# Design review: a minibinder for a Yersinia DUF6979 family protein

A phenylalanine on a surface helix was the most distinctive residue of this site on the target, a DUF6979 family protein from Yersinia. Structures and binding outcomes alike were predicted from modeled interfaces, not measured.

Target sequence: MKKSGIDMGIYGDTAVEVVKHYIRGQDLEESWLRQITFFTTSEVSREKGCPRSAFLGLCENGWVKGIPPGGYLNKNSPNKDYAIEGAKIVLANPSKQYSASKLWGEAKRAIPEGSSNHNQQMTVVIALMNNDLLQYPPLTE

Starting binder sequence: SPDPETPEEIIALVLRVLRERGEEEAARELENYNPEERAHFADLFLRGFQMAKARGVTREQIEAILAENAKALNSFFAFQRAEEEGARARGEIQ

This is the structural model for those sequences.
Amino acid sequence: MKKSGIDMGIYGDTAVEVVKHYIRGQDLEESWLRQITFFTTSEVSREKGCPRSAFLGLCENGWVKGIPPGGYLNKNSPNKDYAIEGAKIVLANPSKQYSASKLWGEAKRAIPEGSSNHNQQMTVVIALMNNDLLQYPPLTE
Amino acid sequence: SPDPETPEEIIALVLRVLRERGEEEAARELENYNPEERAHFADLFLRGFQMAKARGVTREQIEAILAENAKALNSFFAFQRAEEEGARARGEIQ
Repeated sequence: MKKSGIDMGIYGDTAVEVVKHYIRGQDLEESWLRQITFFTTSEVSREKGCPRSAFLGLCENGWVKGIPPGGYLNKNSPNKDYAIEGAKIVLANPSKQYSASKLWGEAKRAIPEGSSNHNQQMTVVIALMNNDLLQYPPLTE
Repeated sequence: SPDPETPEEIIALVLRVLRERGEEEAARELENYNPEERAHFADLFLRGFQMAKARGVTREQIEAILAENAKALNSFFAFQRAEEEGARARGEIQ
């Protein structure tokens, strides 16, 4: 069973709305930080870095429809690698329904040196997939 | 006041909130949006309002969020218009 809004969580909803309202030239991190204010008054929740880094990493590597590749993530983050692996899994298995924890488990197995805990990264991937916003990176050009 | 359900209603709400907060310049900027900016603003803010309400954010908090996010979008559209004017002056667009 799938429930709109709750199935996405605040981080998934933030990702989807940022993409749907993206205008070329916007700072995606600023857009994320402003958009999430619609969903929670908790400063800790608004500033959570794992889902934000997952989102920015997908965008900068071309995995999100409508957003060109670029330098959106200001620092190295393993959350980028986890998010890309999650995107590969869901794009390769479009008829499967993934929970965030199940997708995390599969993505983590593909990254042998990963020791991070799941903290909403796959909620972002699933929300983008469910809204038809994920893609394999297009060819340069 | 009732919850906004249309583009016109969300814009009216944001204008009222901005003026109540003393943000007259921001309200004037919103009033002067071109049709594309206006449509973008309305969709973004109407969806944001609806999703915030669904998550139990209070009306007072939603209105504060609308005001701050409106000022941020005003700044971006102003920047975008300035970039277009500069490019036109340099002969890079028509």

The starting design, 94 residues long, faced the target with helices 3 and 4. Binder residues F45, A52, I65, L66 and N69 gathered around that phenylalanine, target F38. Each candidate was made from the current lead, initially the starting design, and compared with it.

## 1. N69R

With N69R, predicted affinity was far lower. Binder N69, on helix 4, had rested against target F38, whereas the arginine variant could not be placed reliably on the target. A long, positive side chain may have fitted poorly near target R34, although no dependable structure supported that inference. The starting design remained the current lead.

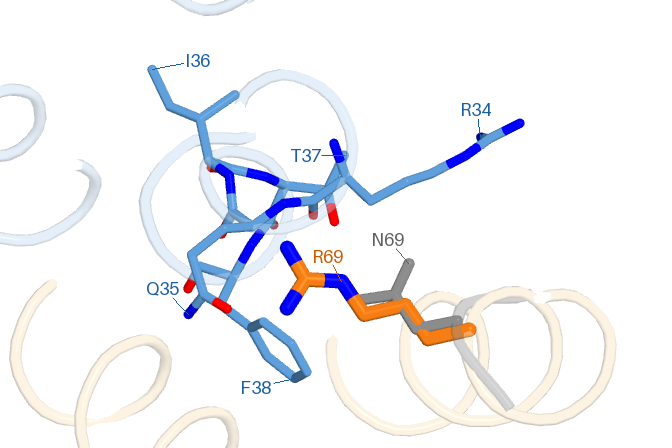
N69R laid onto the earlier design's pose, with the old side chain gray, the new one orange and target residues, including R34, T37 and F38, blue. Only one of the repeated predictions is pictured each time, with dashes for its possible hydrogen bonds; the text goes by what most predictions agree on, which may be fewer bonds.

## 2. F76Y

F76Y was computed to be unfavorable. On binder helix 4, F76 had lain across target I23, G25 and Q26, all in a loop. Tyrosine adds only a hydroxyl, yet the binding mode became uncertain. Burying that polar group without a hydrogen-bond partner was one possible cost. Phenylalanine stayed.

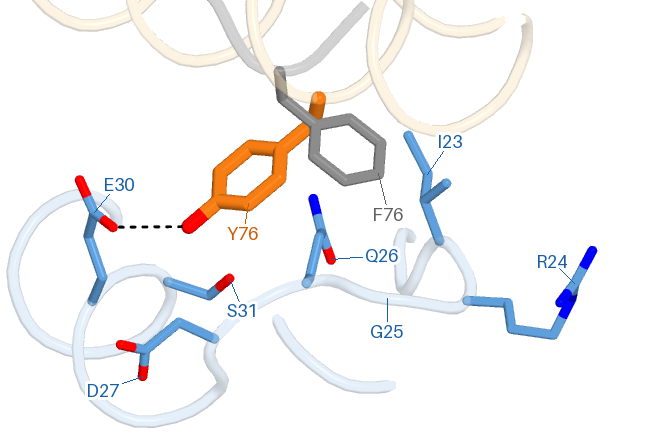
F76Y beside target I23, R24, G25 and Q26.

## 3. L44Y

Predicted affinity was far higher with L44Y. The leucine on binder helix 3 had contacted target H21. Tyrosine kept that contact, reached target Q35 and F38, and formed a hydrogen bond with Q35. Elsewhere, binder N69 gained packing against target R34. The longer aromatic side chain appeared to suit the space between the target's histidine and phenylalanine rings. This candidate became the current lead.

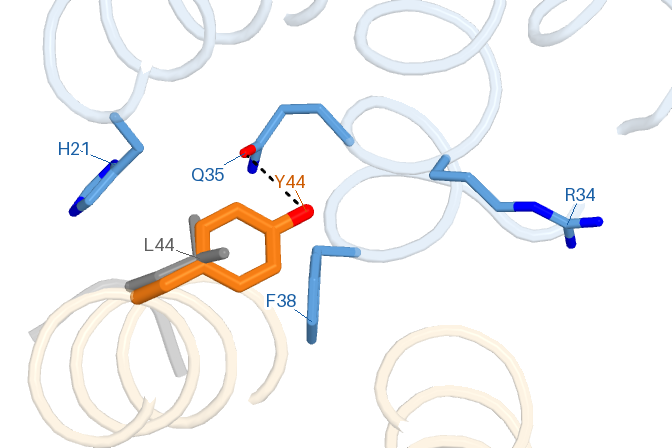
L44Y with target H21, R34, Q35 and F38.

## 4. R55M

R55M lowered predicted affinity sharply. Binder R55, on helix 3, had lain against target I10 and F39 while forming a salt bridge with target D13. Methionine offers a flexible nonpolar chain without the charge, and the variant had no well-defined placement. Putting a hydrophobic group beside the aspartate may have been costly. The substitution was dropped.

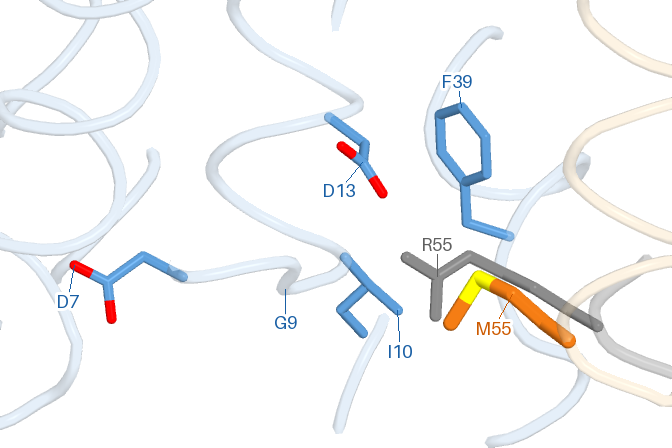
R55M near target I10, D13 and F39.

## 5. M51N+F79R

Together, M51N+F79R were computed to be favorable. On binder helix 3, M51 had touched target E17 and F39, and the shorter asparagine kept only F39. Binder A52 gained a backbone-to-backbone hydrogen bond with target F38, and binder V57 met target T41, while binder L66 lost its contact with F38. Position 79, on helix 4, made no consistent target contact as either residue.

A smaller side chain at 51 might have let the backbones approach, but neither substitution was tested alone, so the credit belonged to the pair. Both were carried forward.

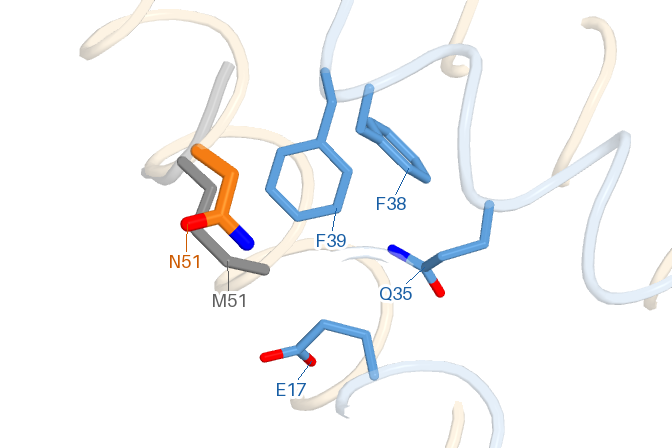
M51N among target E17, Q35, F38 and F39.

## 6. Y44G

Y44G was computed to be strongly unfavorable. In the current lead, binder Y44 lay against target H21 and F38, but glycine only grazed H21. Binder F45 also lost its contact with F38. A new hydrogen bond from binder H40 to the backbone of target H21, and renewed packing of binder L66 on F38, evidently did not compensate. The result supported a space-filling role for the tyrosine ring, though glycine may also have weakened the helix. Y44 was retained.

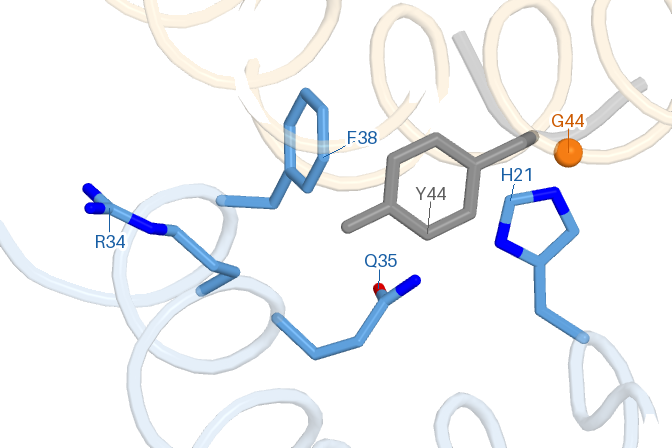
Y44G with target H21, R34, Q35 and F38.

## 7. Y44K+I65Y

For Y44K+I65Y, predicted affinity was much lower. Binder Y44 had spanned target H21 and F38, and binder I65, on helix 4, had sat against target T37 and F38. The variant gave no trustworthy complex. Losing the ring at 44, crowding at 65, or both could have been responsible. Neither substitution was kept.

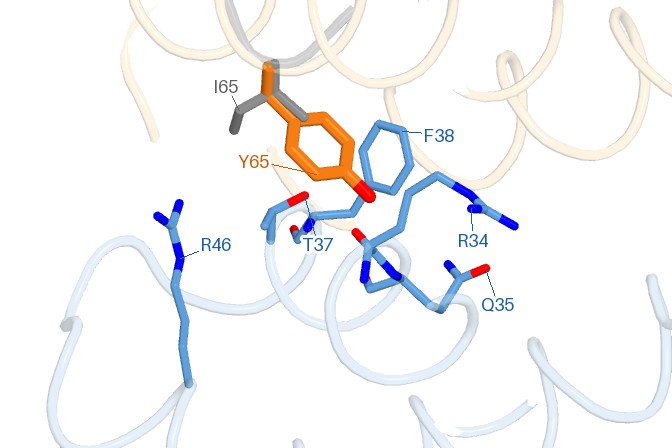
I65Y laid onto the earlier design's pose, near target T37, F38 and R46.

## 8. R47L

A large drop in predicted affinity followed R47L. Binder R47, on helix 3, had formed a salt bridge with target E17 while sitting close to the positive charge of target K20. Leucine removed both the attraction and the possible repulsion, and the binder's position was left unresolved. The contacts could not show whether the missing arginine or the leucine itself was the cause. The current lead stood.

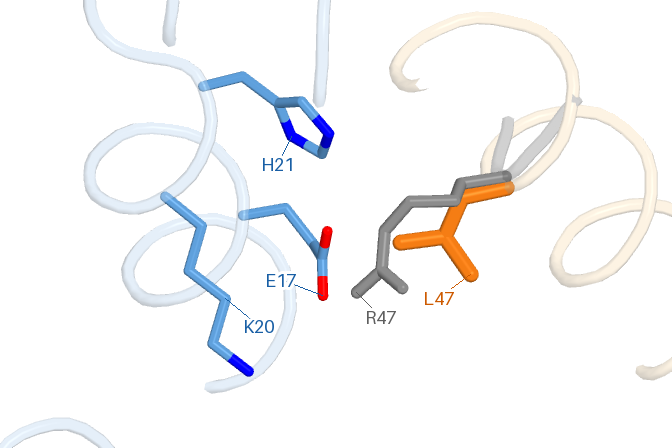
R47L beside target E17, K20 and H21.

## 9. N69E+A72Y

N69E+A72Y left predicted affinity about the same. Binder N69 had hydrogen-bonded to target T37 and to the backbone of target R34. Glutamate exchanged those bonds for a salt bridge with R34 and preserved the packing against R34 and F38. Nearby on helix 4, binder Y72 kept alanine's contact with R34 and extended to target E30, while binder F45 lost touch with F38. Gains and losses may have canceled, and the pair was not adopted.

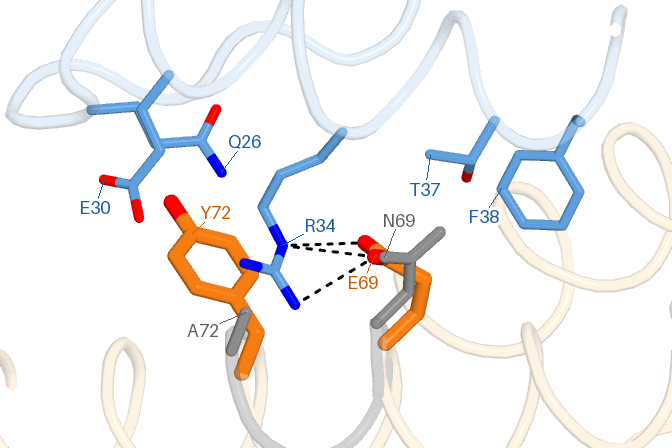
N69E+A72Y with target E30, R34, T37 and F38.

## 10. G48W

G48W was computed to be highly unfavorable. Binder G48, on helix 3, had made only glancing contact with target F38, and with tryptophan no convincing binding mode emerged. The likeliest reading was that the helix passed too close to the target to accommodate so large a ring: sparse contact at a glycine need not mean an empty pocket. Glycine stayed.

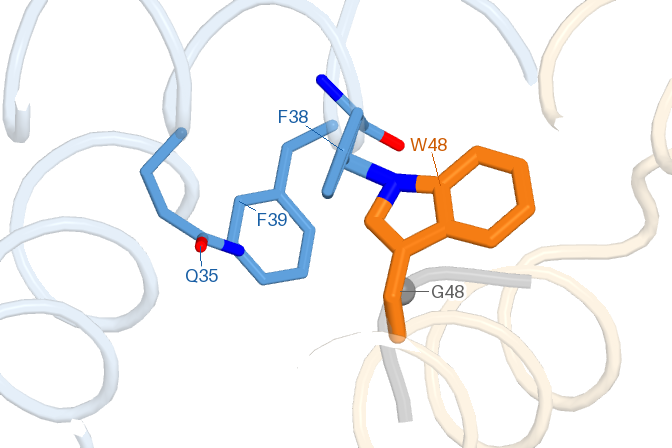
G48W near target Q35, F38 and F39.

## 11. F45M

Predicted affinity was higher with F45M. The phenylalanine on binder helix 3 had pressed against target F38, which methionine only brushed. However, binder Y44 regained contact with target Q35, and binder L66 returned to F38. Replacing a rigid ring with a flexible chain may have allowed these neighbors to settle more closely on the target. This candidate became the current lead.

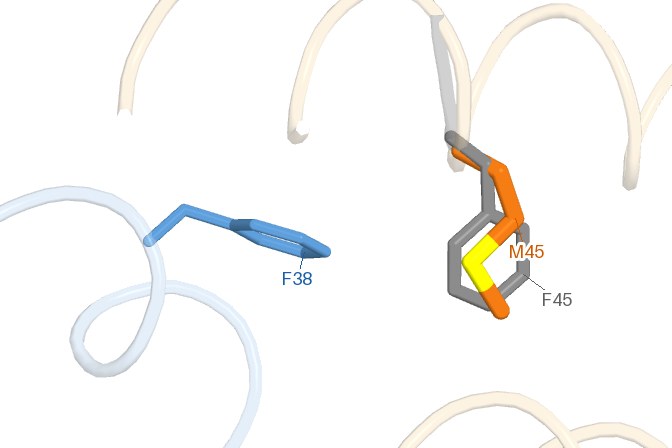
F45M next to target F38.

## 12. H40E

H40E gave lower predicted affinity. Binder H40, on helix 3, had contacted target H21 and I23, and glutamate held on to I23 alone. Binder N69 also lost its packing against target R34. A histidine ring probably covered this patch better than a charged carboxylate, which prefers to stay hydrated. H40 was kept.

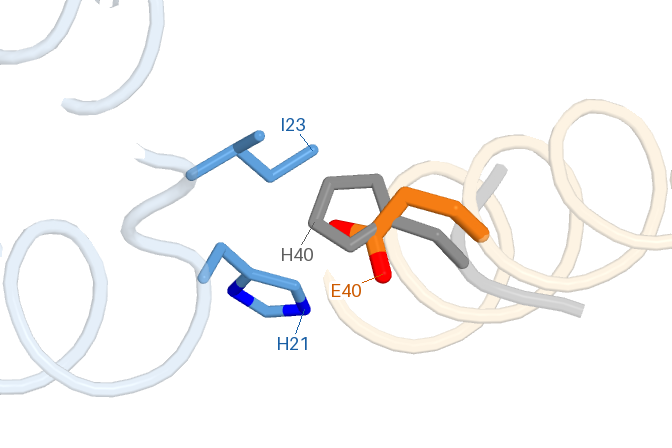
H40E beside target H21 and I23.

## 13. I65V+Q80A

The combination I65V+Q80A was computed to be roughly neutral. Valine at binder position 65 preserved isoleucine's contacts with target T37 and F38. Farther along helix 4, binder Q80 had only skimmed target I23 and R24, and alanine made no lasting contact. A smaller branched hydrophobe seemed sufficient at 65, and the glutamine seemed dispensable. The current lead was unchanged.

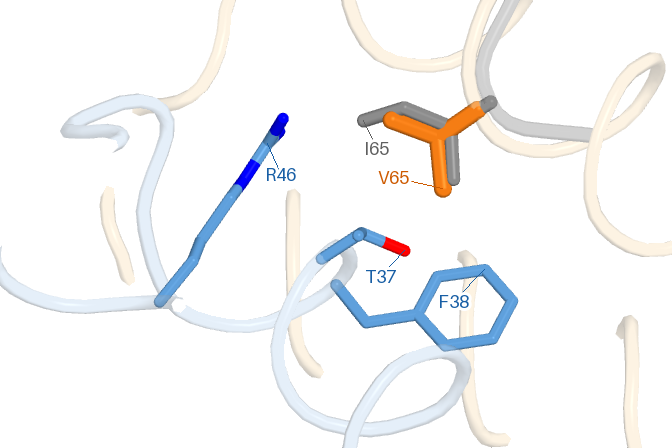
I65V with target T37, F38 and R46.

## 14. Q61H

Predicted affinity hardly moved with Q61H. Binder Q61, on helix 4, had been in marginal contact with target T41, and histidine did not engage the target consistently. This peripheral position apparently had little to lose. The substitution was not carried forward.

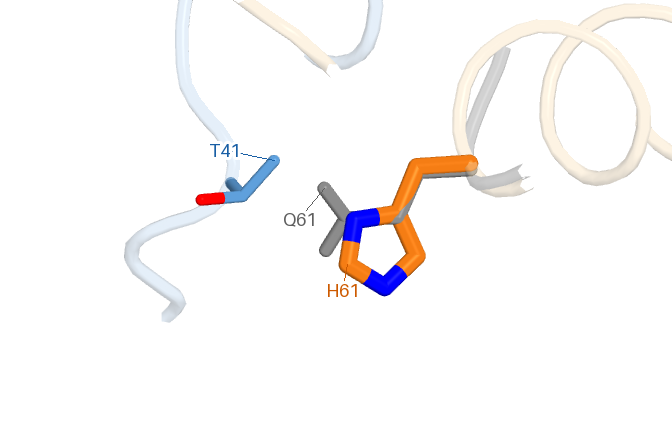
Q61H near target T41.

## 15. N69W

With N69W, predicted affinity fell steeply. Binder N69 had nestled against target R34 and F38 and hydrogen-bonded to target T37. The tryptophan variant could not be positioned with confidence. Since arginine had also fared badly here, whereas glutamate had been tolerated alongside A72Y, limited room was a plausible explanation. Asparagine remained.

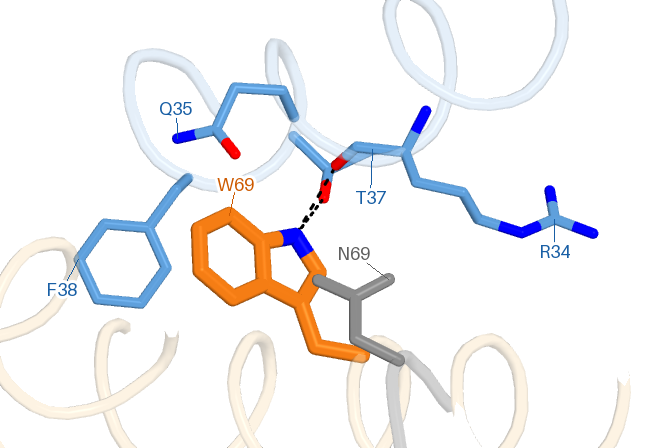
N69W among target R34, Q35, T37 and F38.

## 16. R55N

R55N made little difference to predicted affinity. Asparagine at binder position 55 stayed against target F39 but gave up arginine's contact with target I10 and its salt bridge with target D13. The salt bridge was therefore dispensable in this lead, and its loss alone was a doubtful explanation for R55M. Polarity may have mattered more than charge, although the two substitutions were made in different leads. R55 was retained.

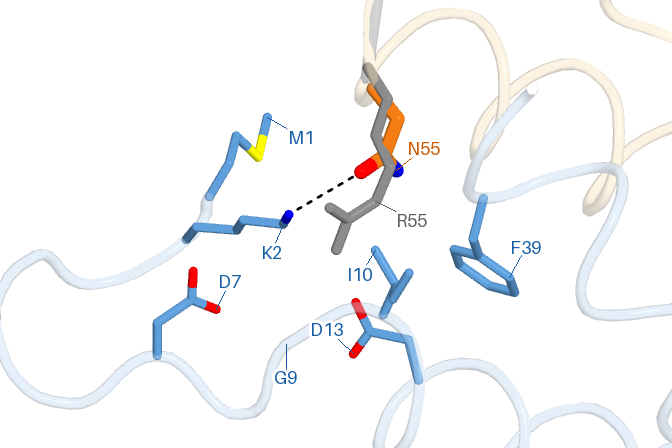
R55N with target D7, I10, D13 and F39.

## 17. R47V

R47V was computed to be about neutral. Valine at binder position 47 lost the salt bridge with target E17, removed the like charge near target K20, and rested on target H21 instead. Those changes may have balanced out. The contacts did not explain why valine was tolerated when leucine had not been; side-chain shape or the intervening F45M could have mattered. The current lead kept R47.

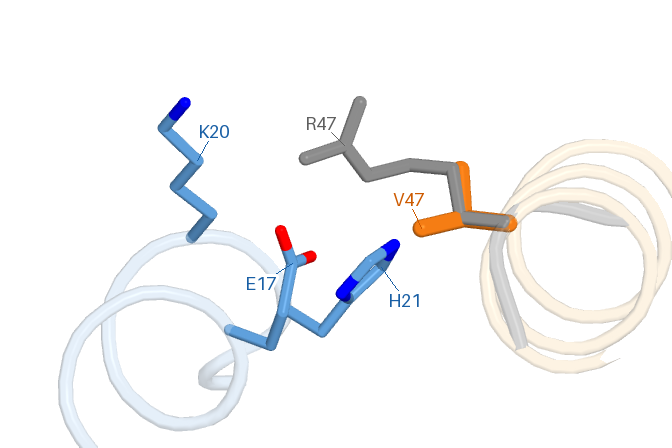
R47V beside target E17, K20 and H21.

## The final design and what the predictions favored

The best design overall was candidate 11, which carried L44Y+F45M+M51N+F79R. Its predicted affinity was far higher than that of the starting design, and its interface was modeled with confidence.

Final binder sequence: SPDPETPEEIIALVLRVLRERGEEEAARELENYNPEERAHFADYMLRGFQNAKARGVTREQIEAILAENAKALNSFFARQRAEEEGARARGEIQ

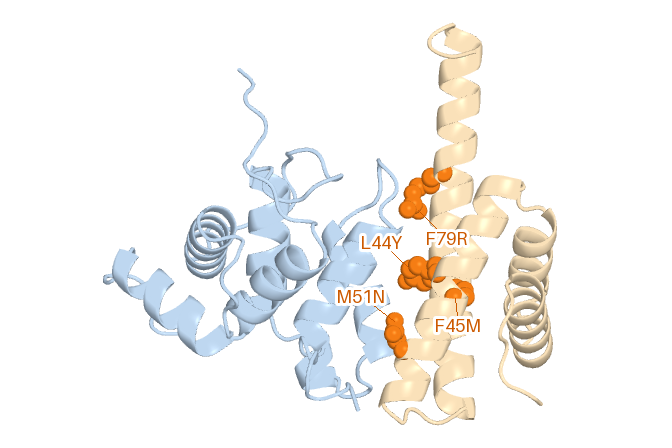
The whole final complex, with the target pale blue, the binder pale orange and the side chains that differ from the start shown as orange spheres.

The predictions favored close but uncrowded packing around target F38. Tyrosine at binder position 44, spanning target H21, Q35 and F38, gave the clearest gain. Around it, the preferred binder had a flexible methionine at 45, glycine at 48, a branched hydrophobe at 65 and a modestly sized polar residue at 69. Binder A52 and L66 completed the enclosure but were never varied, and N51 and R79 were supported only as a pair.

Near target H21 and the I23 loop, the models preferred histidine at binder position 40 and phenylalanine at 76, with further, untested contacts from binder D43 and F77. The salt bridges from binder R47 and R55 were replaceable, but selectively: valine at 47 and asparagine at 55 held predicted affinity, whereas leucine and methionine, respectively, lowered it greatly in earlier leads. Binder positions 61 and 80 appeared to contribute little.

The predictions argued against removing the ring at binder position 44, placing a carboxylate at 40, adding a hydroxyl at 76, or forcing large side chains into 48 or 69 beside target F38.